# Changes to a nanobody directed at a DUF3876 protein

The target is a DUF3876 domain-containing protein from Bacteroidales.

Target sequence: MEYETLFPLYWICGEWKSSRKSPPVTVFRDGGTYKIALTYHLDAVVVGTIHQSGGIIWADLLGRVQLAYDREEDRLVLATEEIYVRADDS

Starting nanobody, numbered sequentially along the chain: QVQLQESGGGLVQPGGSLRLSCAASGDISNIINVGWYRQSPGKQRELVATIIITGGKDHVYSVKGRFTISRENAKNAWYLQMNSLKPEDTGVYYCHANFKDGSDSWGQGTQVTVSS

Predicted complex (target, then binder):
Amino acid sequence: MEYETLFPLYWICGEWKSSRKSPPVTVFRDGGTYKIALTYHLDAVVVGTIHQSGGIIWADLLGRVQLAYDREEDRLVLATEEIYVRADDS
Amino acid sequence: QVQLQESGGGLVQPGGSLRLSCAASGDISNIINVGWYRQSPGKQRELVATIIITGGKDHVYSVKGRFTISRENAKNAWYLQMNSLKPEDTGVYYCHANFKDGSDSWGQGTQVTVSS
């Protein structure tokens, strides 16, 4: 798997789902930054701000979670192992 | 083009409550989230609460337990209930929506002033 650890954040905005039981992800703009939300069962939601530092993109999701993007397959990768595809991928 | 209009701001004493309204005009079928943001003087705009719409369901997130975001029965309106208000809550409150096509829309803002 080849993925980019630096990319324009607008590339990953939108809804993401995992084929595993990982929570759905939404990436959205909030004016001056980008946010990522994980929506757990029972309506529990965790929201973190996406940062770029140290040559990587990461979010504070109760700990530092690195984001990566596979441009060829259009996949979002969290923590180098959780693979997401777009929720309304045709 | 979705246009957002806030209302319900004003002057309130500490400990009081306000309910802000956000009315949307246009097609809201492609919204991925609606959020309330505030901007205090000299500070950056910050998220207060959001409803994330995914899997056909609304998922609520609020930064502070005193503030609750809600949606009126599948209508084009969202609310922010603010309770136990403090002087530090003073600022301009904005409604904001993101769309599936990557676009977004901001309201014009409504002033909330918490002062004795």
């Amino acid at each position: 798997m080849e993925y980019e650890t630096l990319f324009p954040l607008y590339w990953i905005c939108g809804e993401w789902k995992s084929s595993r039981k990982s929570p759905p992800v939404t990436v959205f703009r909030d004016g001056g930054t980008y946010k990522i939300a994980l929506t757990y069962h029972l309506d529990a939601v965790v929201v973190g701000t996406i940062h770029q530092s140290g040559g990587i993109i990461w979010a504070d999701l109760l700990g530092r979670v690195q984001l990566a993007y596979d441009r060829e397959e259009d996949r979002l990768v969290l923590a180098t192992e959780e693979i997401y595809v777009r929720a309304d991928d045709s | 083009q979705v246009q957002l209009q806030e209302s319900g701001g004003g002057l309130v004493q500490p400990g009081g409550s306000l309910r802000l309204s956000c009315a949307a005009s246009g097609d809201i079928s492609n919204i991925i989230n609606v959020g309330w943001y505030r901007q205090s003087p000299g500070k950056q705009r910050e998220l207060v609460a959001t409803i994330i719409i995914t899997g056909g369901k609304d998922h609520v997130y609020s930064v502070k337990g005193r503030f609750t975001i809600s949606r009126e029965n599948a209508k084009n309106a969202w609310y922010l209930q603010m309770n136990s208000l403090k002087p530090e809550d003073t600022g301009v409150y904005y409604c904001h929506a993101n769309f599936k096509d990557g676009s977004d829309s901001w309201g014009q803002g409504t002033q909330v002033t918490v002062s004795s």

All structures and binding effects described here are computed predictions, not experimental measurements.

## N33D, I52L and K100L

In the starting binder, Asn33 of CDR1 rests on target Phe28, Ile52 of CDR2 meets target Thr26 and Ala37, and Lys100 of CDR3 grazes target Glu15.

The design ranks far lower, and the starting sequence remains the parent. No reliable pose emerges. A carboxylate beside the target's aromatic ring may be costly, but the three effects cannot be separated.

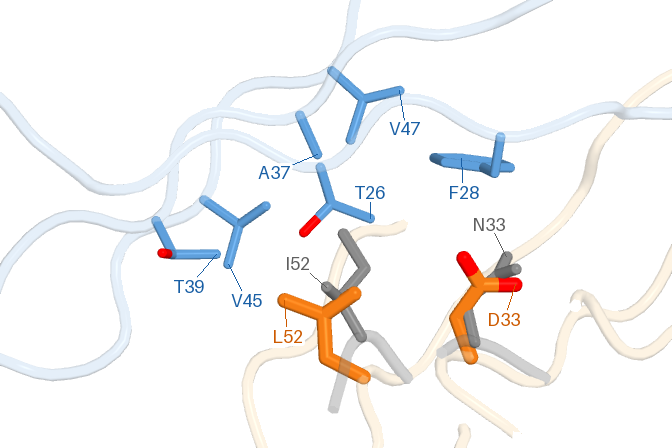
I52L and N33D are laid onto the parent's pose, with old side chains gray, new ones orange, and target residues including Thr26, Phe28 and Ala37 blue. Only one of the repeated predictions is pictured each time, with dashes for its possible hydrogen bonds; the text follows the consensus of the predictions, so the two can differ.

## I32L, I52L and T54R

Ile32 of CDR1 only brushes target Gly14, Glu15 and the strand from Thr26 to Phe28. In CDR2, Ile52 contacts target Thr26 and Ala37, while Thr54 hydrogen-bonds to target Glu15.

This design is predicted to bind more tightly and becomes the parent. Leu32 settles against target Gly14, Glu15 and Thr26, and Leu52 adds target Phe28. Arg54 lies along target Glu15 and Pro24, hydrogen-bonding to the backbone of Trp16 and Val25. Binder Lys100 gains a salt bridge to target Glu15, although Gly102 loses its bond to target Arg29. Closer leucine packing and arginine's longer reach may both contribute.

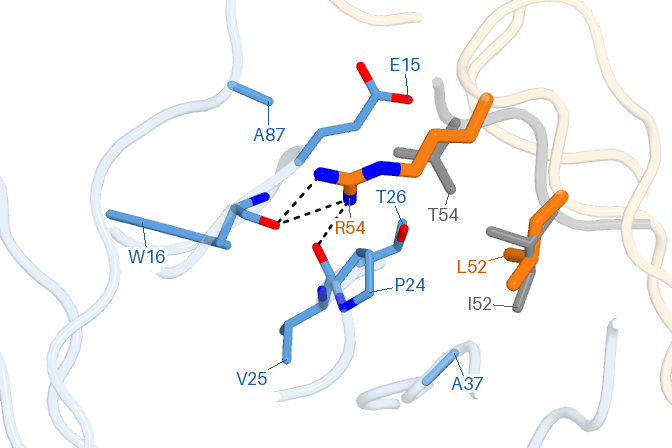
T54R and I52L are shown with target Glu15, Trp16, Val25 and Thr26.

## T50I, L52F and D104T

In the parent's CDR2, Thr50 skims target Phe28 and Leu52 sits against target Thr26, Phe28 and Ala37. Asp104 of CDR3 forms a salt bridge with target Arg29.

The modelled interface deteriorates sharply, so the parent stands. Ile50 now presses on target Phe28 and Phe52 extends to target Val45 and Val47, but Thr104 touches target Arg29 without pairing its charge. The added hydrophobic contact may fail to repay the lost salt bridge, or phenylalanine may fit poorly.

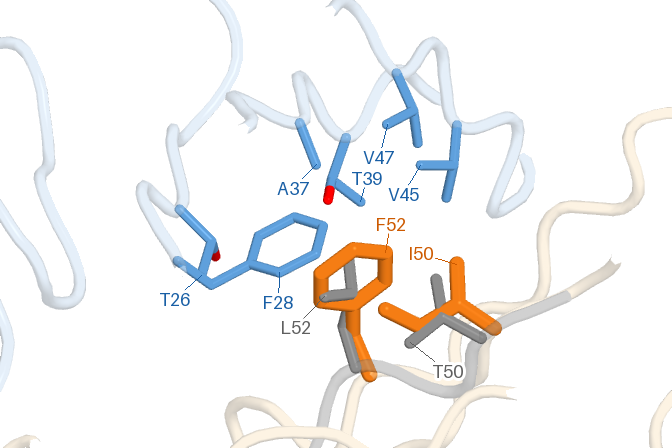
L52F and T50I appear beside target Phe28, Val45 and Val47.

## L32I, R54V and K100P

Binder Leu32 contacts target Gly14, Glu15 and Thr26. Arg54 bonds to the target backbone at Trp16 and Val25, and Lys100 pairs with target Glu15 and Asp89.

The changes are predicted to destabilize the complex greatly and are discarded. Ile32 retains only target Gly14, Val54 retains only target Pro24, and Pro100 grazes target Cys13. Binder Asp104 also loses its salt bridge. Thinner packing and lost polar bonds together offer a likely explanation.

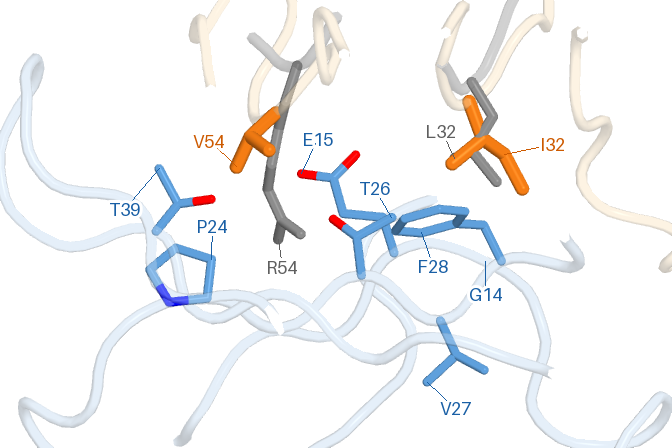
R54V and L32I are drawn with target Gly14, Glu15, Pro24 and Thr26.

## R54Y, N98D and K100E

Besides bonding to the backbone, binder Arg54 leans on target Glu15 and Pro24. In CDR3, Asn98 hydrogen-bonds to the backbone of target Arg29, and Lys100 bridges target Glu15 and Asp89.

The design is inferior by the score and is not kept. It adopts a different pose, with Tyr54 on target Tyr10 and Trp11, Asp98 salt-bridged to target Arg29, and Glu100 lacking a steady partner. Replacing positive charge with negative charge near an acidic patch may drive the move.

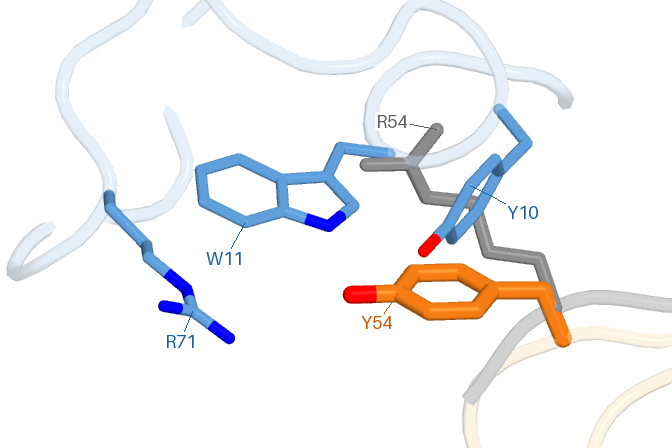
R54Y is shown near target Tyr10 and Trp11, with the parent laid onto the new pose.

## L32I, R54P and N98D

The parent's Leu32 and Arg54 both lie against target Glu15, while its Arg54 and Asn98 hydrogen-bond to the target backbone.

Predicted binding is much weaker, and the parent is retained. The binder cannot be placed with confidence. Proline restricts the loop, and neither it nor aspartate offers a side-chain hydrogen-bond donor, so the bonds to the target backbone are plausibly lost.

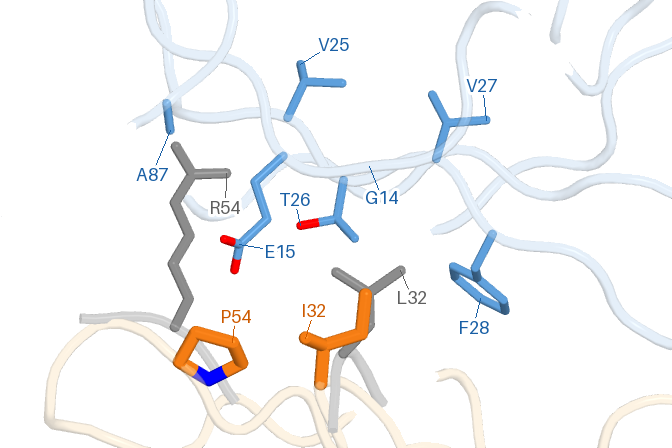
R54P and L32I are overlaid on the parent's pose near target Glu15, Val25 and Thr26.

## N33Y, L52Y and I53K

Binder Asn33 and Leu52 share target Phe28, while Ile53 of CDR2 makes marginal contact with target Glu15.

This combination ranks far below the parent and is dropped. No dependable pose is found, though two bulky tyrosines could crowd the space around target Phe28.

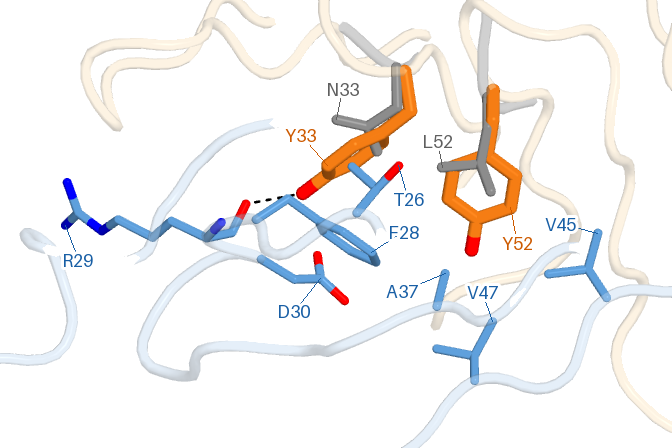
L52Y and N33Y appear with target Thr26, Phe28 and Arg29.

## I53R, H59N and K100L

Binder Ile53 scarcely reaches target Glu15. His59 of CDR2 touches target Thr39 and hydrogen-bonds to target Asp43, and Lys100 pairs with target Glu15 and Asp89.

The changes are predicted to stabilize the complex, and all three pass into the new parent. In a shifted pose, Arg53 forms salt bridges with target Glu15 and Asp88. Arg54 trades its backbone bonds for the same acids, while Asn59 and Leu100 make little or no contact. Binder Leu32 gains target Phe28, and framework Tyr37 hydrogen-bonds to target Asp30. Concentrating positive charge in CDR2 probably outweighs the lost bonds, although no change is tested alone.

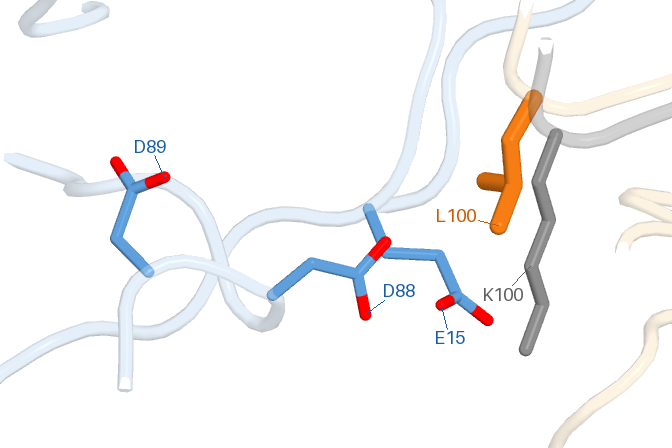
K100L is shown with target Glu15, Asp88 and Asp89.

## L32V, L52E and L100K

Binder Leu32 now spans target Gly14, Glu15, Thr26 and Phe28, sharing the last two with binder Leu52. Leu100 only brushes target Glu15.

The design is far inferior by the score and is set aside. Its pose is uncertain. Valine shortens one packing side chain and glutamate puts charge on a largely nonpolar patch, possible costs that restoring lysine does not offset.

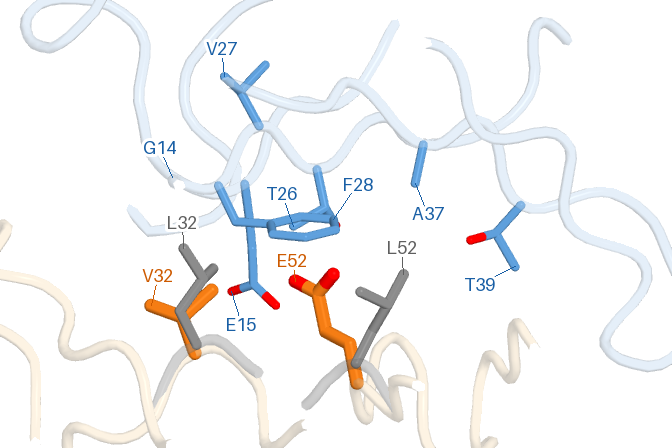
L32V and L52E are laid onto the parent's pose beside target Glu15, Thr26 and Phe28.

## L32I, R54L and D58Y

Binder Leu32 covers target Gly14, Glu15, Thr26 and Phe28, and Arg54 pairs with target Glu15 and Asp88. Asp58 of CDR2 touches target Val47.

The modelled interface deteriorates, leaving the parent in place. Tyr58 reaches target Val45 as well as Val47, but Ile32 keeps only target Glu15, and Leu54 rests on target Pro24 without salt bridges. Binder Leu52 also loses target Phe28. The broader aromatic contact appears insufficient to cover these losses.

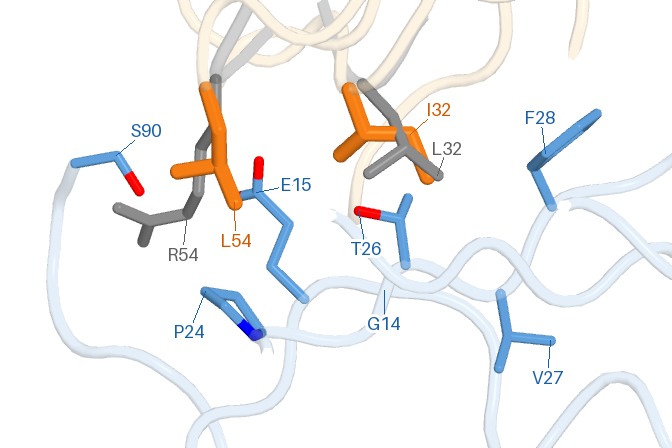
L32I and R54L are drawn with target Glu15, Pro24 and Phe28.

## T50Q, R53L and N98I

In the parent, Thr50 lightly touches target Phe28, Arg53 bridges target Glu15 and Asp88, and Asn98 bonds to the backbone of target Arg29.

The design ranks much lower and is not carried forward. It docks differently: Gln50 meets target Val46 and bonds to the backbone of Val47, Ile98 lies on target Tyr40 and Leu62, and Leu53 has no consistent partner. Removing polar anchors may release the parent's orientation.

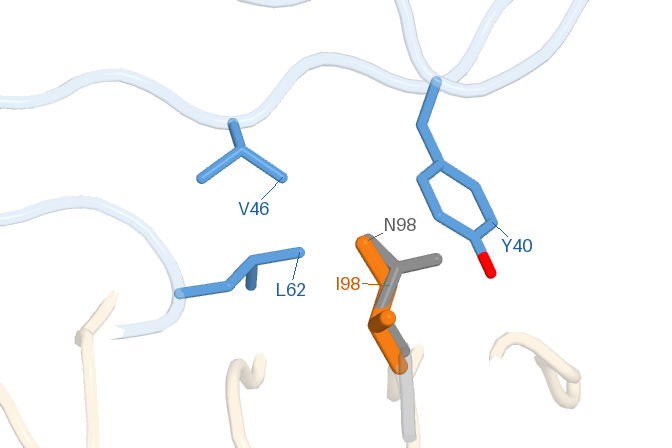
N98I appears near target Tyr40 and Leu62, with the parent laid onto the new pose.

## L32F, L52F and R54K

The binder's Leu32 and Leu52 both rest on target Thr26 and Phe28, and its Arg54 engages target Glu15 and Asp88.

Much weaker binding is predicted, so the parent stays. No trustworthy pose results. Because lysine preserves the charge, the bulk of two aromatic rings is a reasonable suspect, though arginine's hydrogen-bonding geometry may also matter.

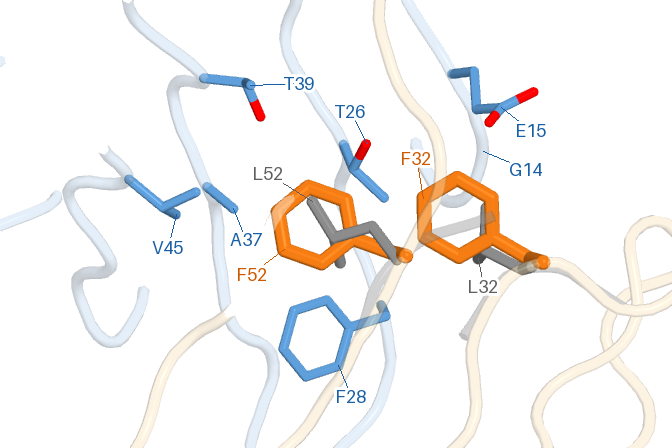
L32F and L52F are superimposed on the parent's pose near target Gly14, Thr26 and Phe28.

## L32Y, L52H and G56P

Binder Leu32 and Leu52 cover target Thr26 and Phe28, while Gly56 of CDR2 skirts target Thr39, Asp43 and Val45.

By the score, this design is greatly inferior to the parent, which is kept. The binding mode is unresolved. Polar rings may fit poorly where the leucines sit, and proline could distort CDR2.

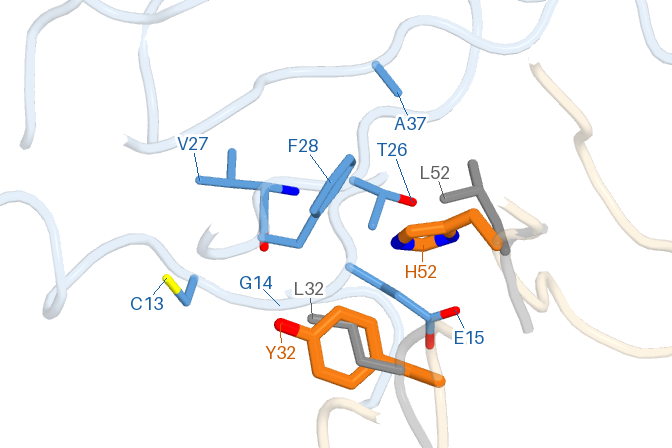
L32Y and L52H are placed on the parent's pose beside target Glu15, Thr26 and Phe28.

## L32T, N33P and L52I

Binder Leu32, Asn33 and Leu52 converge on target Phe28, and both leucines also meet target Thr26.

The modelled interface deteriorates markedly, and the changes are dropped. As the pose shifts, Pro33 stays on target Phe28, but Thr32 disengages and Ile52 holds only target Thr26. Binder Arg54 regains its backbone bonds, while Arg53 loses its bridge to target Glu15. The beta-branched replacements probably cover this surface less well than leucine.

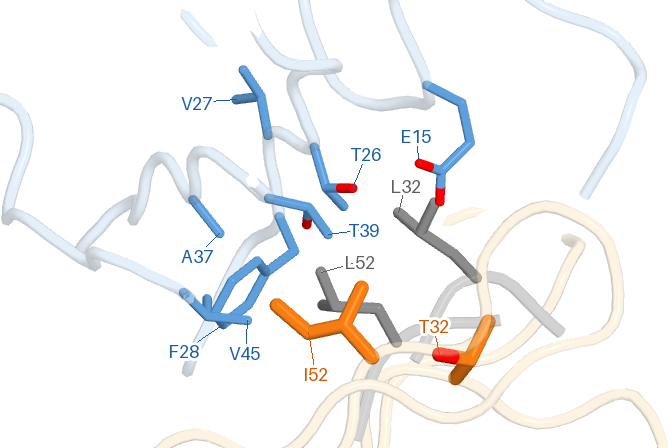
L52I and L32T are shown with target Glu15, Thr26 and Phe28.

## L32T, L52R and N98D

The parent's Leu32 and Leu52 supply nonpolar contact with target Thr26 and Phe28, and its Asn98 bonds to the backbone of target Arg29.

This design ranks far lower and does not replace the parent. It has no credible pose from which to read contacts. Polar and charged replacements for the leucines may forfeit the hydrophobic packing.

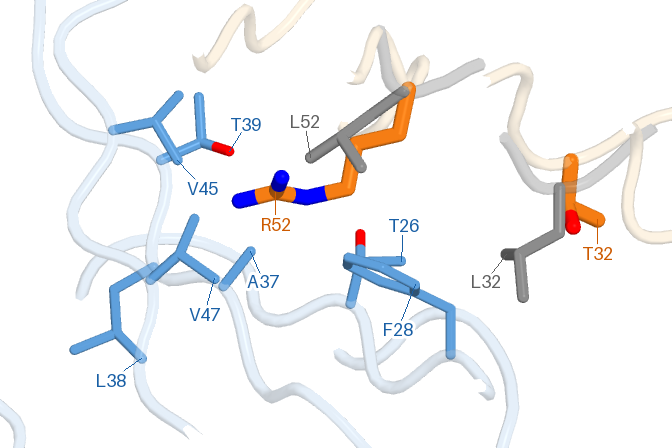
L52R and L32T are overlaid on the parent's pose near target Thr26, Phe28 and Ala37.

## T50D, R53Q and G55H

Within CDR2, Thr50 grazes target Phe28, Arg53 pairs with target Glu15 and Asp88, and Gly55 makes no lasting contact.

Strong destabilization of the complex is predicted, and the parent is unchanged. The binder's placement is unreliable, but neutral glutamine cannot form the salt bridges, and aspartate beside the target's ring may be costly to desolvate.

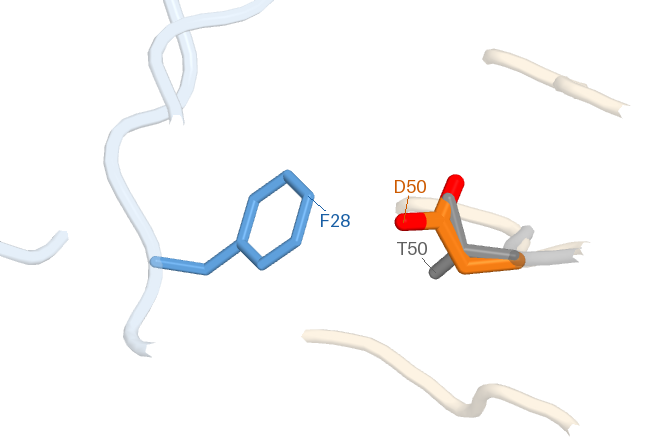
T50D is laid onto the parent's pose next to target Phe28.

## L52T, R53E and G55D

Binder Leu52 lies on target Thr26 and Phe28, Arg53 bridges target Glu15 and Asp88, and Gly55 lacks a steady partner.

The design is predicted to bind far more weakly and is discarded. No convincing pose is obtained. An acidic CDR2 would likely repel the target's acids, and threonine offers less nonpolar surface than leucine.

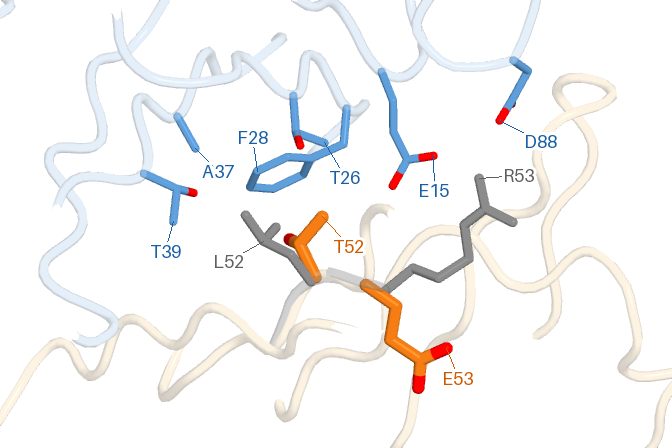
L52T and R53E are placed on the parent's pose near target Glu15, Phe28 and Asp88.

## I32L, I52L, I53R, T54R, H59N and K100L together

The best design overall carries these six changes, ranks far higher than the start, and has a confidently predicted interface.

Final sequence: QVQLQESGGGLVQPGGSLRLSCAASGDISNILNVGWYRQSPGKQRELVATILRRGGKDNVYSVKGRFTISRENAKNAWYLQMNSLKPEDTGVYYCHANFLDGSDSWGQGTQVTVSS

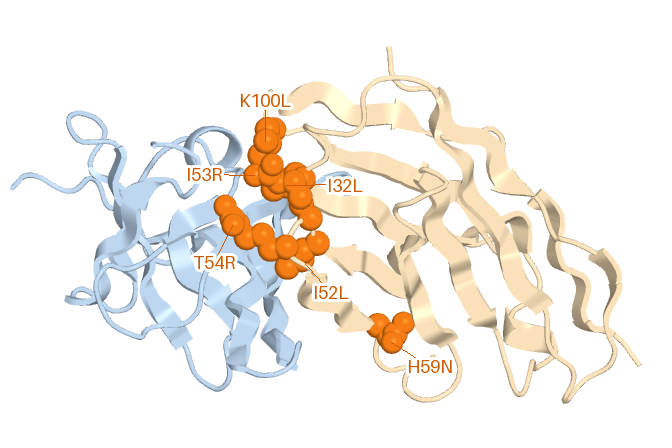
The whole final complex is shown with the target pale blue, the binder pale orange, and side chains that differ from the start as orange spheres.

The predictions favor leucine at binder positions 32 and 52, covering target Thr26 and Phe28, with binder Asn33 beside the ring. They also favor arginine at 53 and 54, facing target Glu15 and Asp88. Binder Asn98 and Asp104 hold target Arg29 by its backbone and its charge, respectively. Framework Tyr37 and Leu47 meet target Asp30, and binder Asp58 touches target Val47. Positions 59 and 100 make little contact in this pose.

Designs rank lower when they replace the central leucines with aromatic, beta-branched or charged residues, remove either arginine, add acids to CDR2, or put proline in the binding loops. Since changes always come in groups, these preferences are inferences. Overall, the predictions favor a well-fitted aliphatic patch, flanked by positive charge on one side and polar anchors for target Arg29 on the other.